Editing a nanobody against an Imm8 family immunity protein

The target was an Imm8 family immunity protein from the Sinorhizobium/Ensifer group, possibly just one domain of it. The site spanned several strands, with neighbouring loops and helices.

Target sequence: MKASYHGYRILDHDKQGAGWQPDDPEDFEFSIDFYAGSGCGADAFAAEVCSPRRFLKKHATSLCSPQGVLIMPSFDLVALNNFLRELCEGTEAQTWDALALKLNATGRWEFAHRT

Starting nanobody: QVQLVESGGGLVQAGGSLRLSCAASGFGDRIVITHWYRQAPGKEREWVAAIDNRGGTTHYADSVKGRFTISRDNAKNTVYLQMNSLKPEDTAVYYCNVLIFDPDGLGIDYWGQGTQVTVSA

The two are predicted to dock like this:
Amino acid sequence: MKASYHGYRILDHDKQGAGWQPDDPEDFEFSIDFYAGSGCGADAFAAEVCSPRRFLKKHATSLCSPQGVLIMPSFDLVALNNFLRELCEGTEAQTWDALALKLNATGRWEFAHRT
Amino acid sequence: QVQLVESGGGLVQAGGSLRLSCAASGFGDRIVITHWYRQAPGKEREWVAAIDNRGGTTHYADSVKGRFTISRDNAKNTVYLQMNSLKPEDTAVYYCNVLIFDPDGLGIDYWGQGTQVTVSA
Repeated sequence: MKASYHGYRILDHDKQGAGWQPDDPEDFEFSIDFYAGSGCGADAFAAEVCSPRRFLKKHATSLCSPQGVLIMPSFDLVALNNFLRELCEGTEAQTWDALALKLNATGRWEFAHRT
Repeated sequence: QVQLVESGGGLVQAGGSLRLSCAASGFGDRIVITHWYRQAPGKEREWVAAIDNRGGTTHYADSVKGRFTISRDNAKNTVYLQMNSLKPEDTAVYYCNVLIFDPDGLGIDYWGQGTQVTVSA
């Protein structure tokens, strides 16, 4: 089976307004859930979206192994949506749980604790 | 114009049951997920249960598993929360939330006004 992609939601309260954009399109971060499922259902997968400059500010002083971080060189929600669609629709497995665990590498699956 | 209306709250003794309703209008087929949340006085709002639009998958917070059941009536475009074995700690305002996605993939949440549930000892 393949994942269906339904969309994403910006979680930061102050960044949810229609037409929100960062002050600097090359220095930003925000949190999302993206939604994928088998058929009509949808599970949430949590990710952080950062510019390269913002990512370096957060991690410049220590060794890190970040999970669920999407690097976006310049702020572009169309590119974000297209990336998420291609990621989800390009992911395949025999069961939903196996498929969701593959997506968990990119965004933390809301039910990953149950494995 | 879209609208969510919760109903079915009230006062009940511990061990009792209530059934909450969330009636949705104006959304057409666009609702992807319906959630129930609750907020007790002085606490942050907490997630309770979810059901997908086609009545397939249901999910519950650990604190309500086995006691609460979320369900959907597609003909009425209404989601229900059957609450059994109620405890005083279930006392809260219960909110319905629906999630839709615009054509550009961006999610939009809609909230109802809430319905009060009070469970007396």

Numbering runs sequentially along each chain, without an antibody scheme. All structures and binding effects here were predicted by a model, and experiments might tell a different story. Each variant was compared with the parent, the best design up to that point.

The first variant was H59L+D104S. The binder's H59, in CDR2, lay against the target's F111, while D104, in CDR3, made a backbone hydrogen bond to the target's N81. Predicted binding was weaker. The model could not place this variant reliably, and either edit could have been responsible.

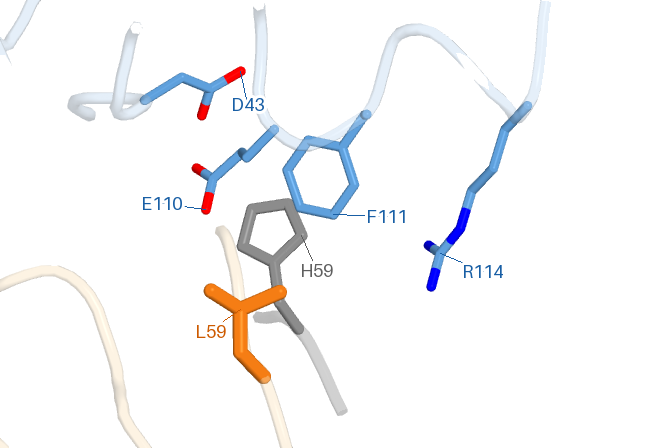
H59L near the target's D43, E110 and F111, with the old side chain gray, the new one orange and target residues blue. Dashes in these pictures mark polar contacts in a single prediction; the description keeps to bonds found in a majority of the models.

L106E changed a CDR3 leucine that rested on the target's Y8 and I10. It came out behind in the prediction, with no dependable pose. A charged carboxylate probably suited this hydrophobic patch poorly.

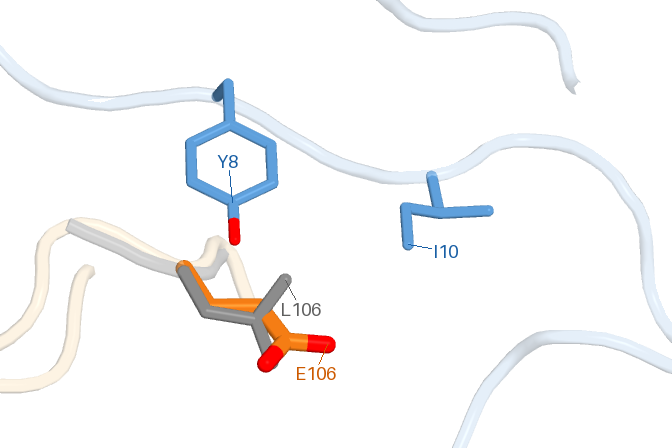
L106E beside the target's Y8 and I10.

D52N replaced a CDR2 aspartate lying against the target's G41. The edit was expected to reduce affinity. Its binding mode was uncertain, but simply removing the charge at the same size had not helped.

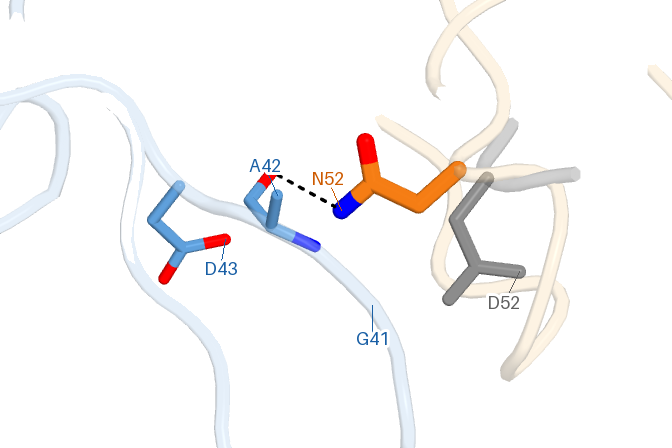
D52N with the target's G41, A42 and D43.

L99F+L106Y altered two CDR3 leucines, L99 on the target's Y35 and L106 on its Y8 and I10. This was a poorer predicted binder, and its placement was unresolved. One or both rings may have been too bulky.

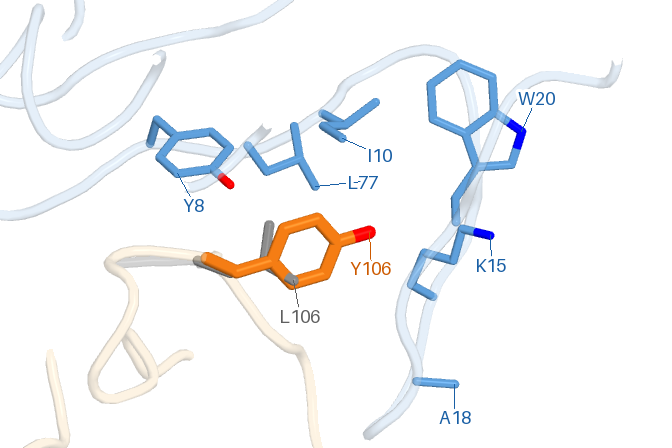
L106Y among target residues including Y8, I10 and W20.

H59V returned to the histidine touching the target's F111. The prediction put it behind the parent, without a trustworthy pose. Valine may have been too short and nonpolar for a spot that also bordered the target's acidic D43 and E110.

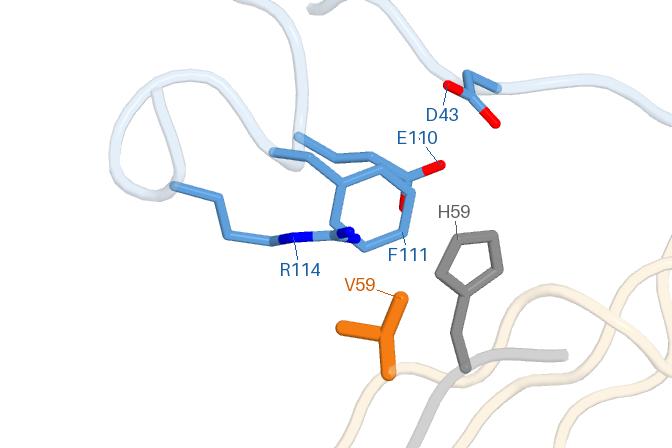
H59V near the target's D43, E110 and F111.

R54T+H59Y changed the CDR2 residues contacting the target's C40 and F111, respectively. The pair was expected to hurt. No reliable complex emerged, and the two effects could not be separated.

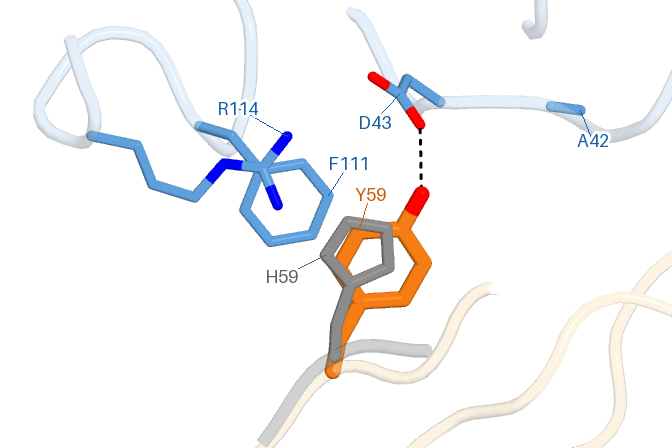
H59Y with the target's A42, D43 and F111.

F101Y added a hydroxyl to a CDR3 ring nestled against the target's H6, G7, Y8 and Y35. Predicted binding weakened, and the pose became uncertain. Such close surroundings may have left the hydroxyl without room or a partner.

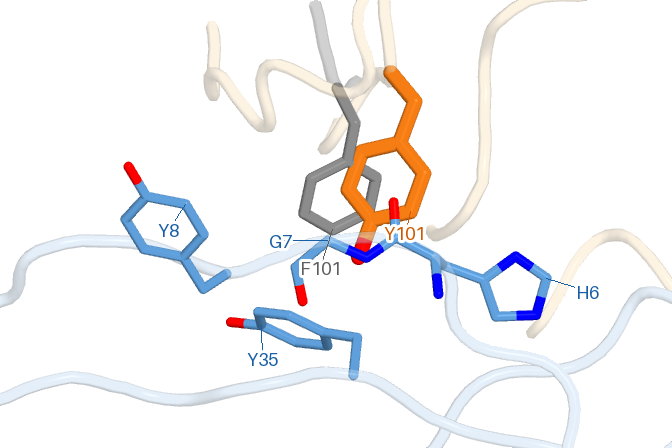
F101Y laid onto the earlier design's pose, with the target's H6, G7, Y8 and Y35.

In V32T+I108P, the CDR1 valine had only grazed the target's A42, and the CDR3 isoleucine had no lasting target contact. The variant fell behind in the prediction and could not be placed with confidence. The old contacts did not explain this, though proline might have distorted CDR3.

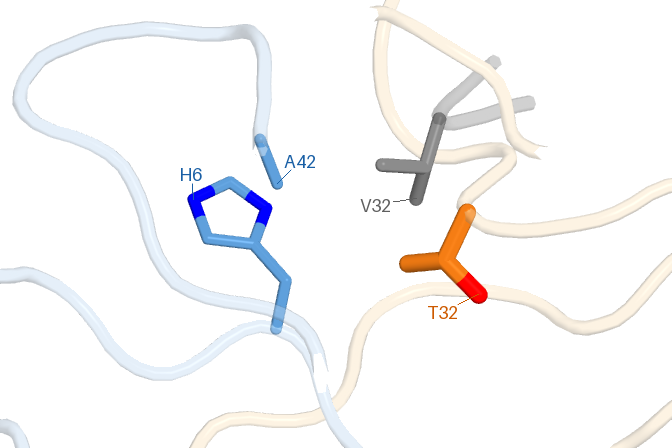
V32T near the target's H6 and A42.

I31Y changed a CDR1 residue that had no consistent contact with the target. It came out far ahead in the prediction and became the parent. The tyrosine lay against the target's H6 and A42 and hydrogen-bonded to the backbone of C40, so a long ring with a polar tip apparently bridged a gap that isoleucine could not.

Other contacts shifted too. The binder's W47 met the target's F111, T57 met G41, and H59 gained a hydrogen bond to D43, while the binder's D52 and R54 loosened their hold on G41 and C40.

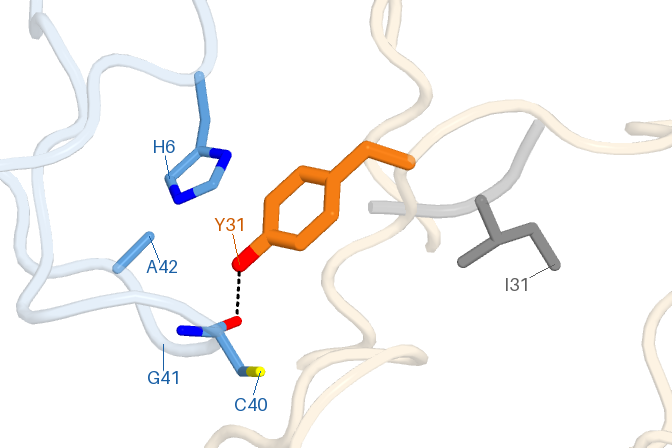
I31Y with the target's H6, C40 and A42, the old binder laid onto the new pose.

D52K+G55L changed two CDR2 residues that brushed the target's C40, with D52 also skimming G41. Predicted binding was much weaker, with no settled pose. Either larger side chain could have crowded this target loop.

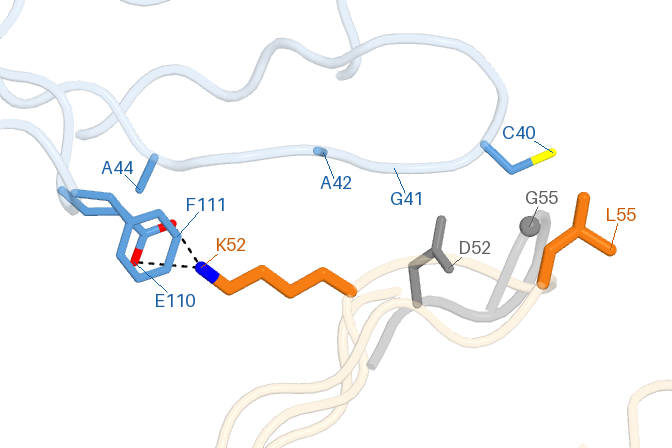
D52K+G55L around the target's C40, G41 and A42.

Y31H+G107T replaced the tyrosine contacting the target's H6, C40 and A42, along with a CDR3 glycine whose backbone bonded to that of the target's Y8. The result was a far poorer predicted binder of uncertain placement. Histidine may have fallen short of C40, or threonine may have disturbed the backbone pairing.

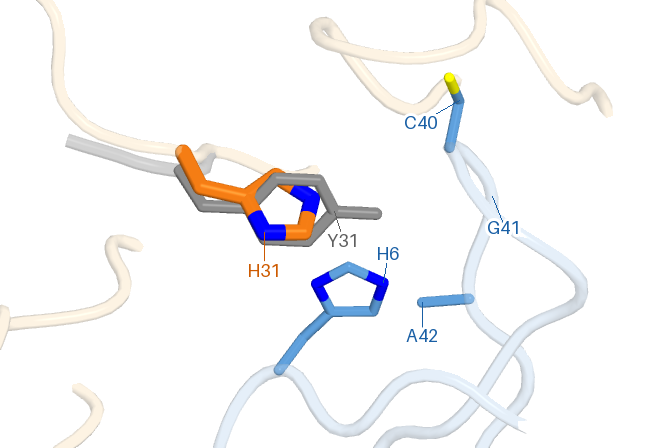
Y31H laid onto the earlier design's pose, with the target's H6, C40 and A42.

Y31L changed that tyrosine alone, at the same three target residues. It was expected to reduce affinity sharply. Leucine kept only the H6 contact, and the binder's Y60 also lost a backbone hydrogen bond to the target's R114. Hydrophobicity alone seemed no substitute for tyrosine's reach and hydroxyl.

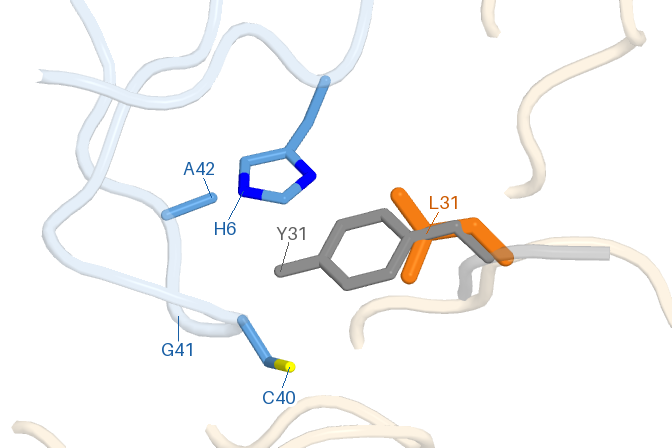
Y31L beside the target's H6, C40 and A42.

G105F+L106F altered a CDR3 glycine paired backbone to backbone with the target's Y8, and the leucine on Y8 and I10. It finished far behind in the prediction, with no reliable binding mode. Two adjacent rings may have kept the loop from lying along the target strand.

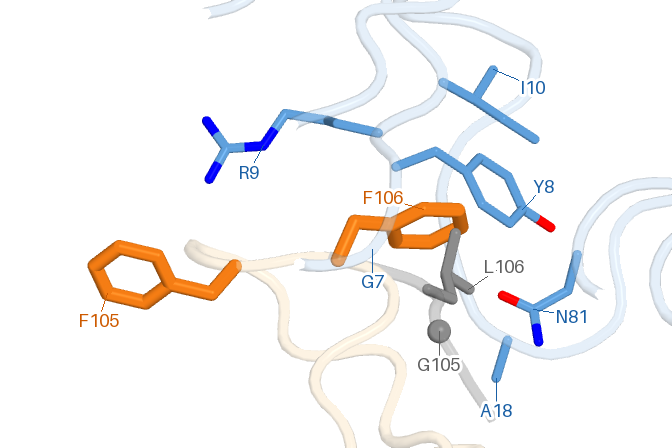
G105F+L106F with target residues including Y8, R9 and I10.

H59F replaced the histidine that now hydrogen-bonded to the target's D43 as well as touching F111. Predicted binding was weaker. The new ring lay on the target's G41, A42 and D43, giving up both former interactions. The binder's D52 gained a bond to the target's G41 backbone, but Y60 lost its bond to R114. A nonpolar ring was probably a poor neighbour for the acidic D43.

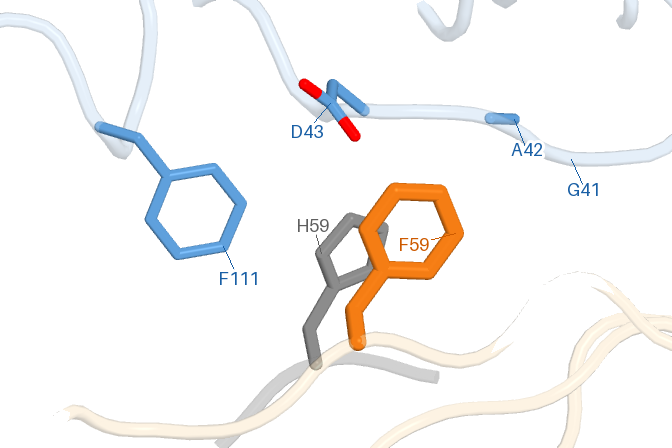
H59F with the target's G41, A42, D43 and F111.

G55A added a methyl group where the binder just grazed the target's C40. The edit was expected to hurt. Alanine did make fuller contact with C40, so the contacts did not explain the loss. Perhaps the CDR2 turn needed glycine's flexibility.

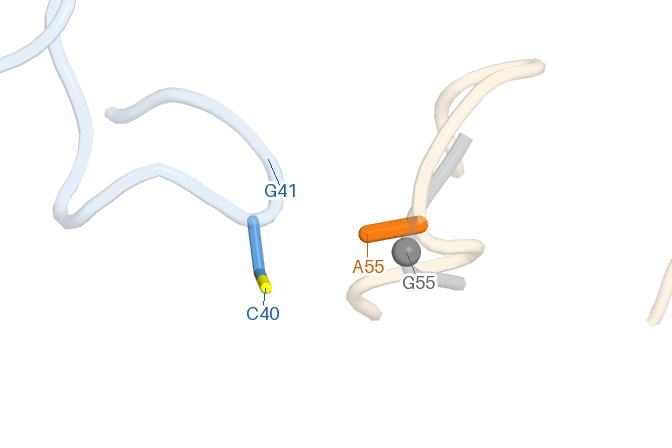
G55A next to the target's C40 and G41.

H59K+D104E changed the histidine at the target's D43 and F111 and the aspartate with a backbone bond to N81. The pair was expected to enhance affinity and was carried forward. Lysine formed salt bridges with the target's D43 and E110, hydrogen-bonded to the A42 backbone and still lay against F111, while E104 kept the N81 bond. A long, positive side chain plausibly suited this acidic patch, although neither edit was tested alone.

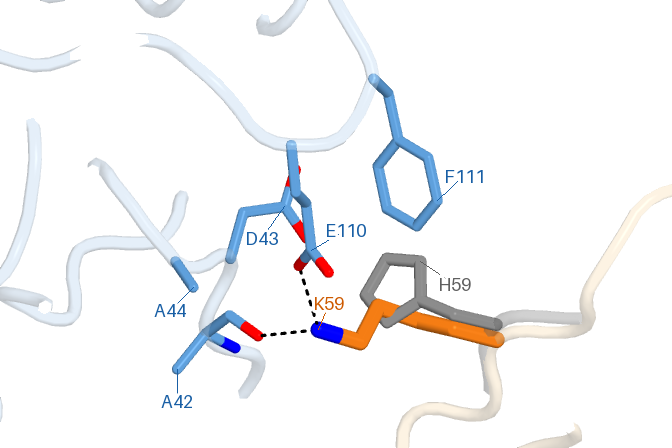
H59K among the target's A42, D43, E110 and F111.

L106V shortened the leucine resting on the target's Y8 and I10. It was a poorer predicted binder. Valine held on to Y8 but lost I10, suggesting that leucine's length was needed to span both.

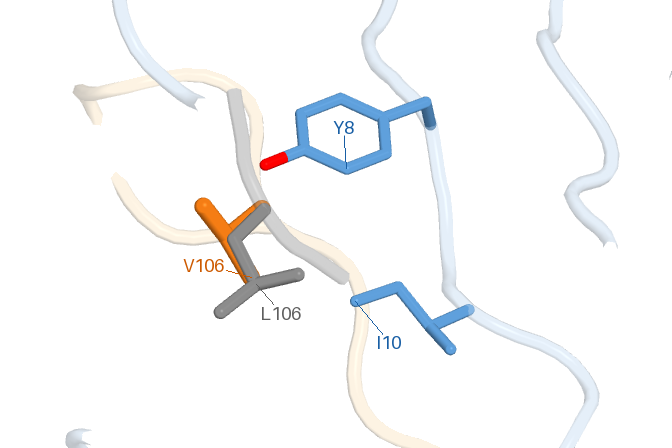
L106V beside the target's Y8 and I10.

L99M replaced the leucine now lying against the target's R9 and Y35. Predicted binding was far weaker. Methionine touched the same two residues, so the contacts gave no explanation, though branched leucine may have fitted more snugly.

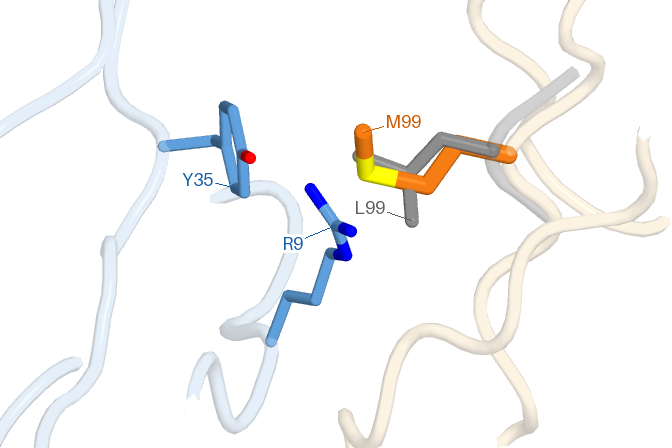
L99M with the target's R9 and Y35.

D52T changed the aspartate that lightly touched the target's C40 and G41. It came out ahead in the prediction and was kept. Threonine itself only skimmed those two and A42. Elsewhere, the binder's I33 and R54 gained contact with the target's A42 and C40, and D62 hydrogen-bonded to H113, while K59 lost its salt bridge with D43. Since asparagine had hurt on an earlier parent, threonine's compact, branched shape may have mattered more than the loss of charge.

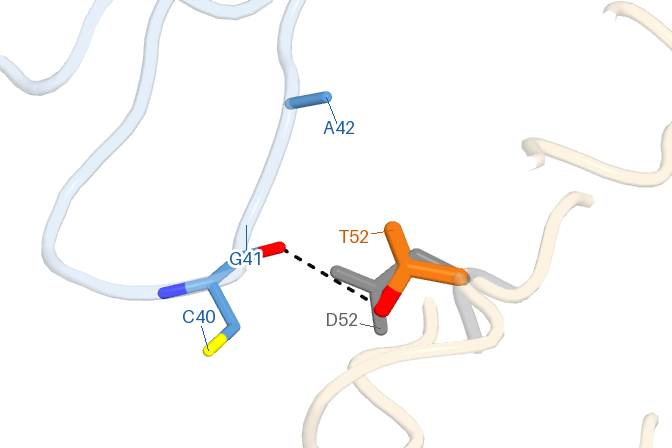
D52T near the target's C40, G41 and A42.

The best design overall carried I31Y+D52T+H59K+D104E. It was a far better predicted binder than the start, and its modelled interface was confident.

Final nanobody: QVQLVESGGGLVQAGGSLRLSCAASGFGDRYVITHWYRQAPGKEREWVAAITNRGGTTKYADSVKGRFTISRDNAKNTVYLQMNSLKPEDTAVYYCNVLIFDPEGLGIDYWGQGTQVTVSA

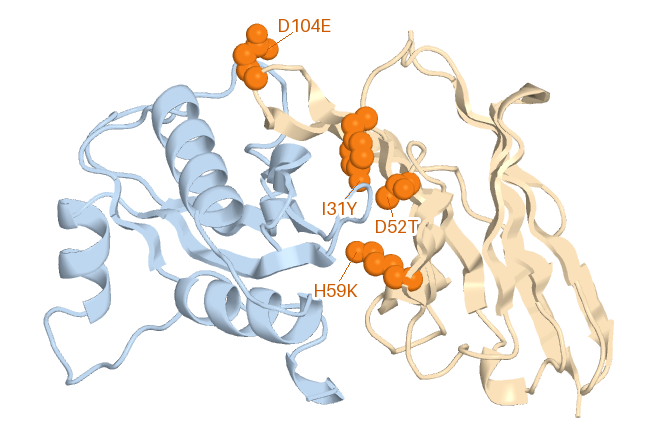
The final complex, with the target pale blue, the binder pale orange and side chains that differ from the start as orange spheres.

Along the target strand running from H6 to I10, the predictions favored a closely fitted CDR3. That meant phenylalanine at binder position 101, leucines at 99 and 106, and retained glycines at 105 and 107, both bonded to the target's Y8 backbone. The binder's D109 paired with the target's R9.

Around the target's C40 to A42 loop, they favored tyrosine at binder position 31, with a ring for packing and a hydroxyl for hydrogen bonding, plus compact threonine at 52 and glycine at 55. Beside the target's E110 and F111, the favored design offered lysine at 59, long enough to pack and positive enough to form a salt bridge.

The predictions argued against a shorter or acidic residue at 106, methionine at 99, a hydroxyl on the ring at 101, leucine at 31 and nonpolar replacements at 59. Added bulk at the interface glycines also looked unfavorable, though only position 55 was tested alone.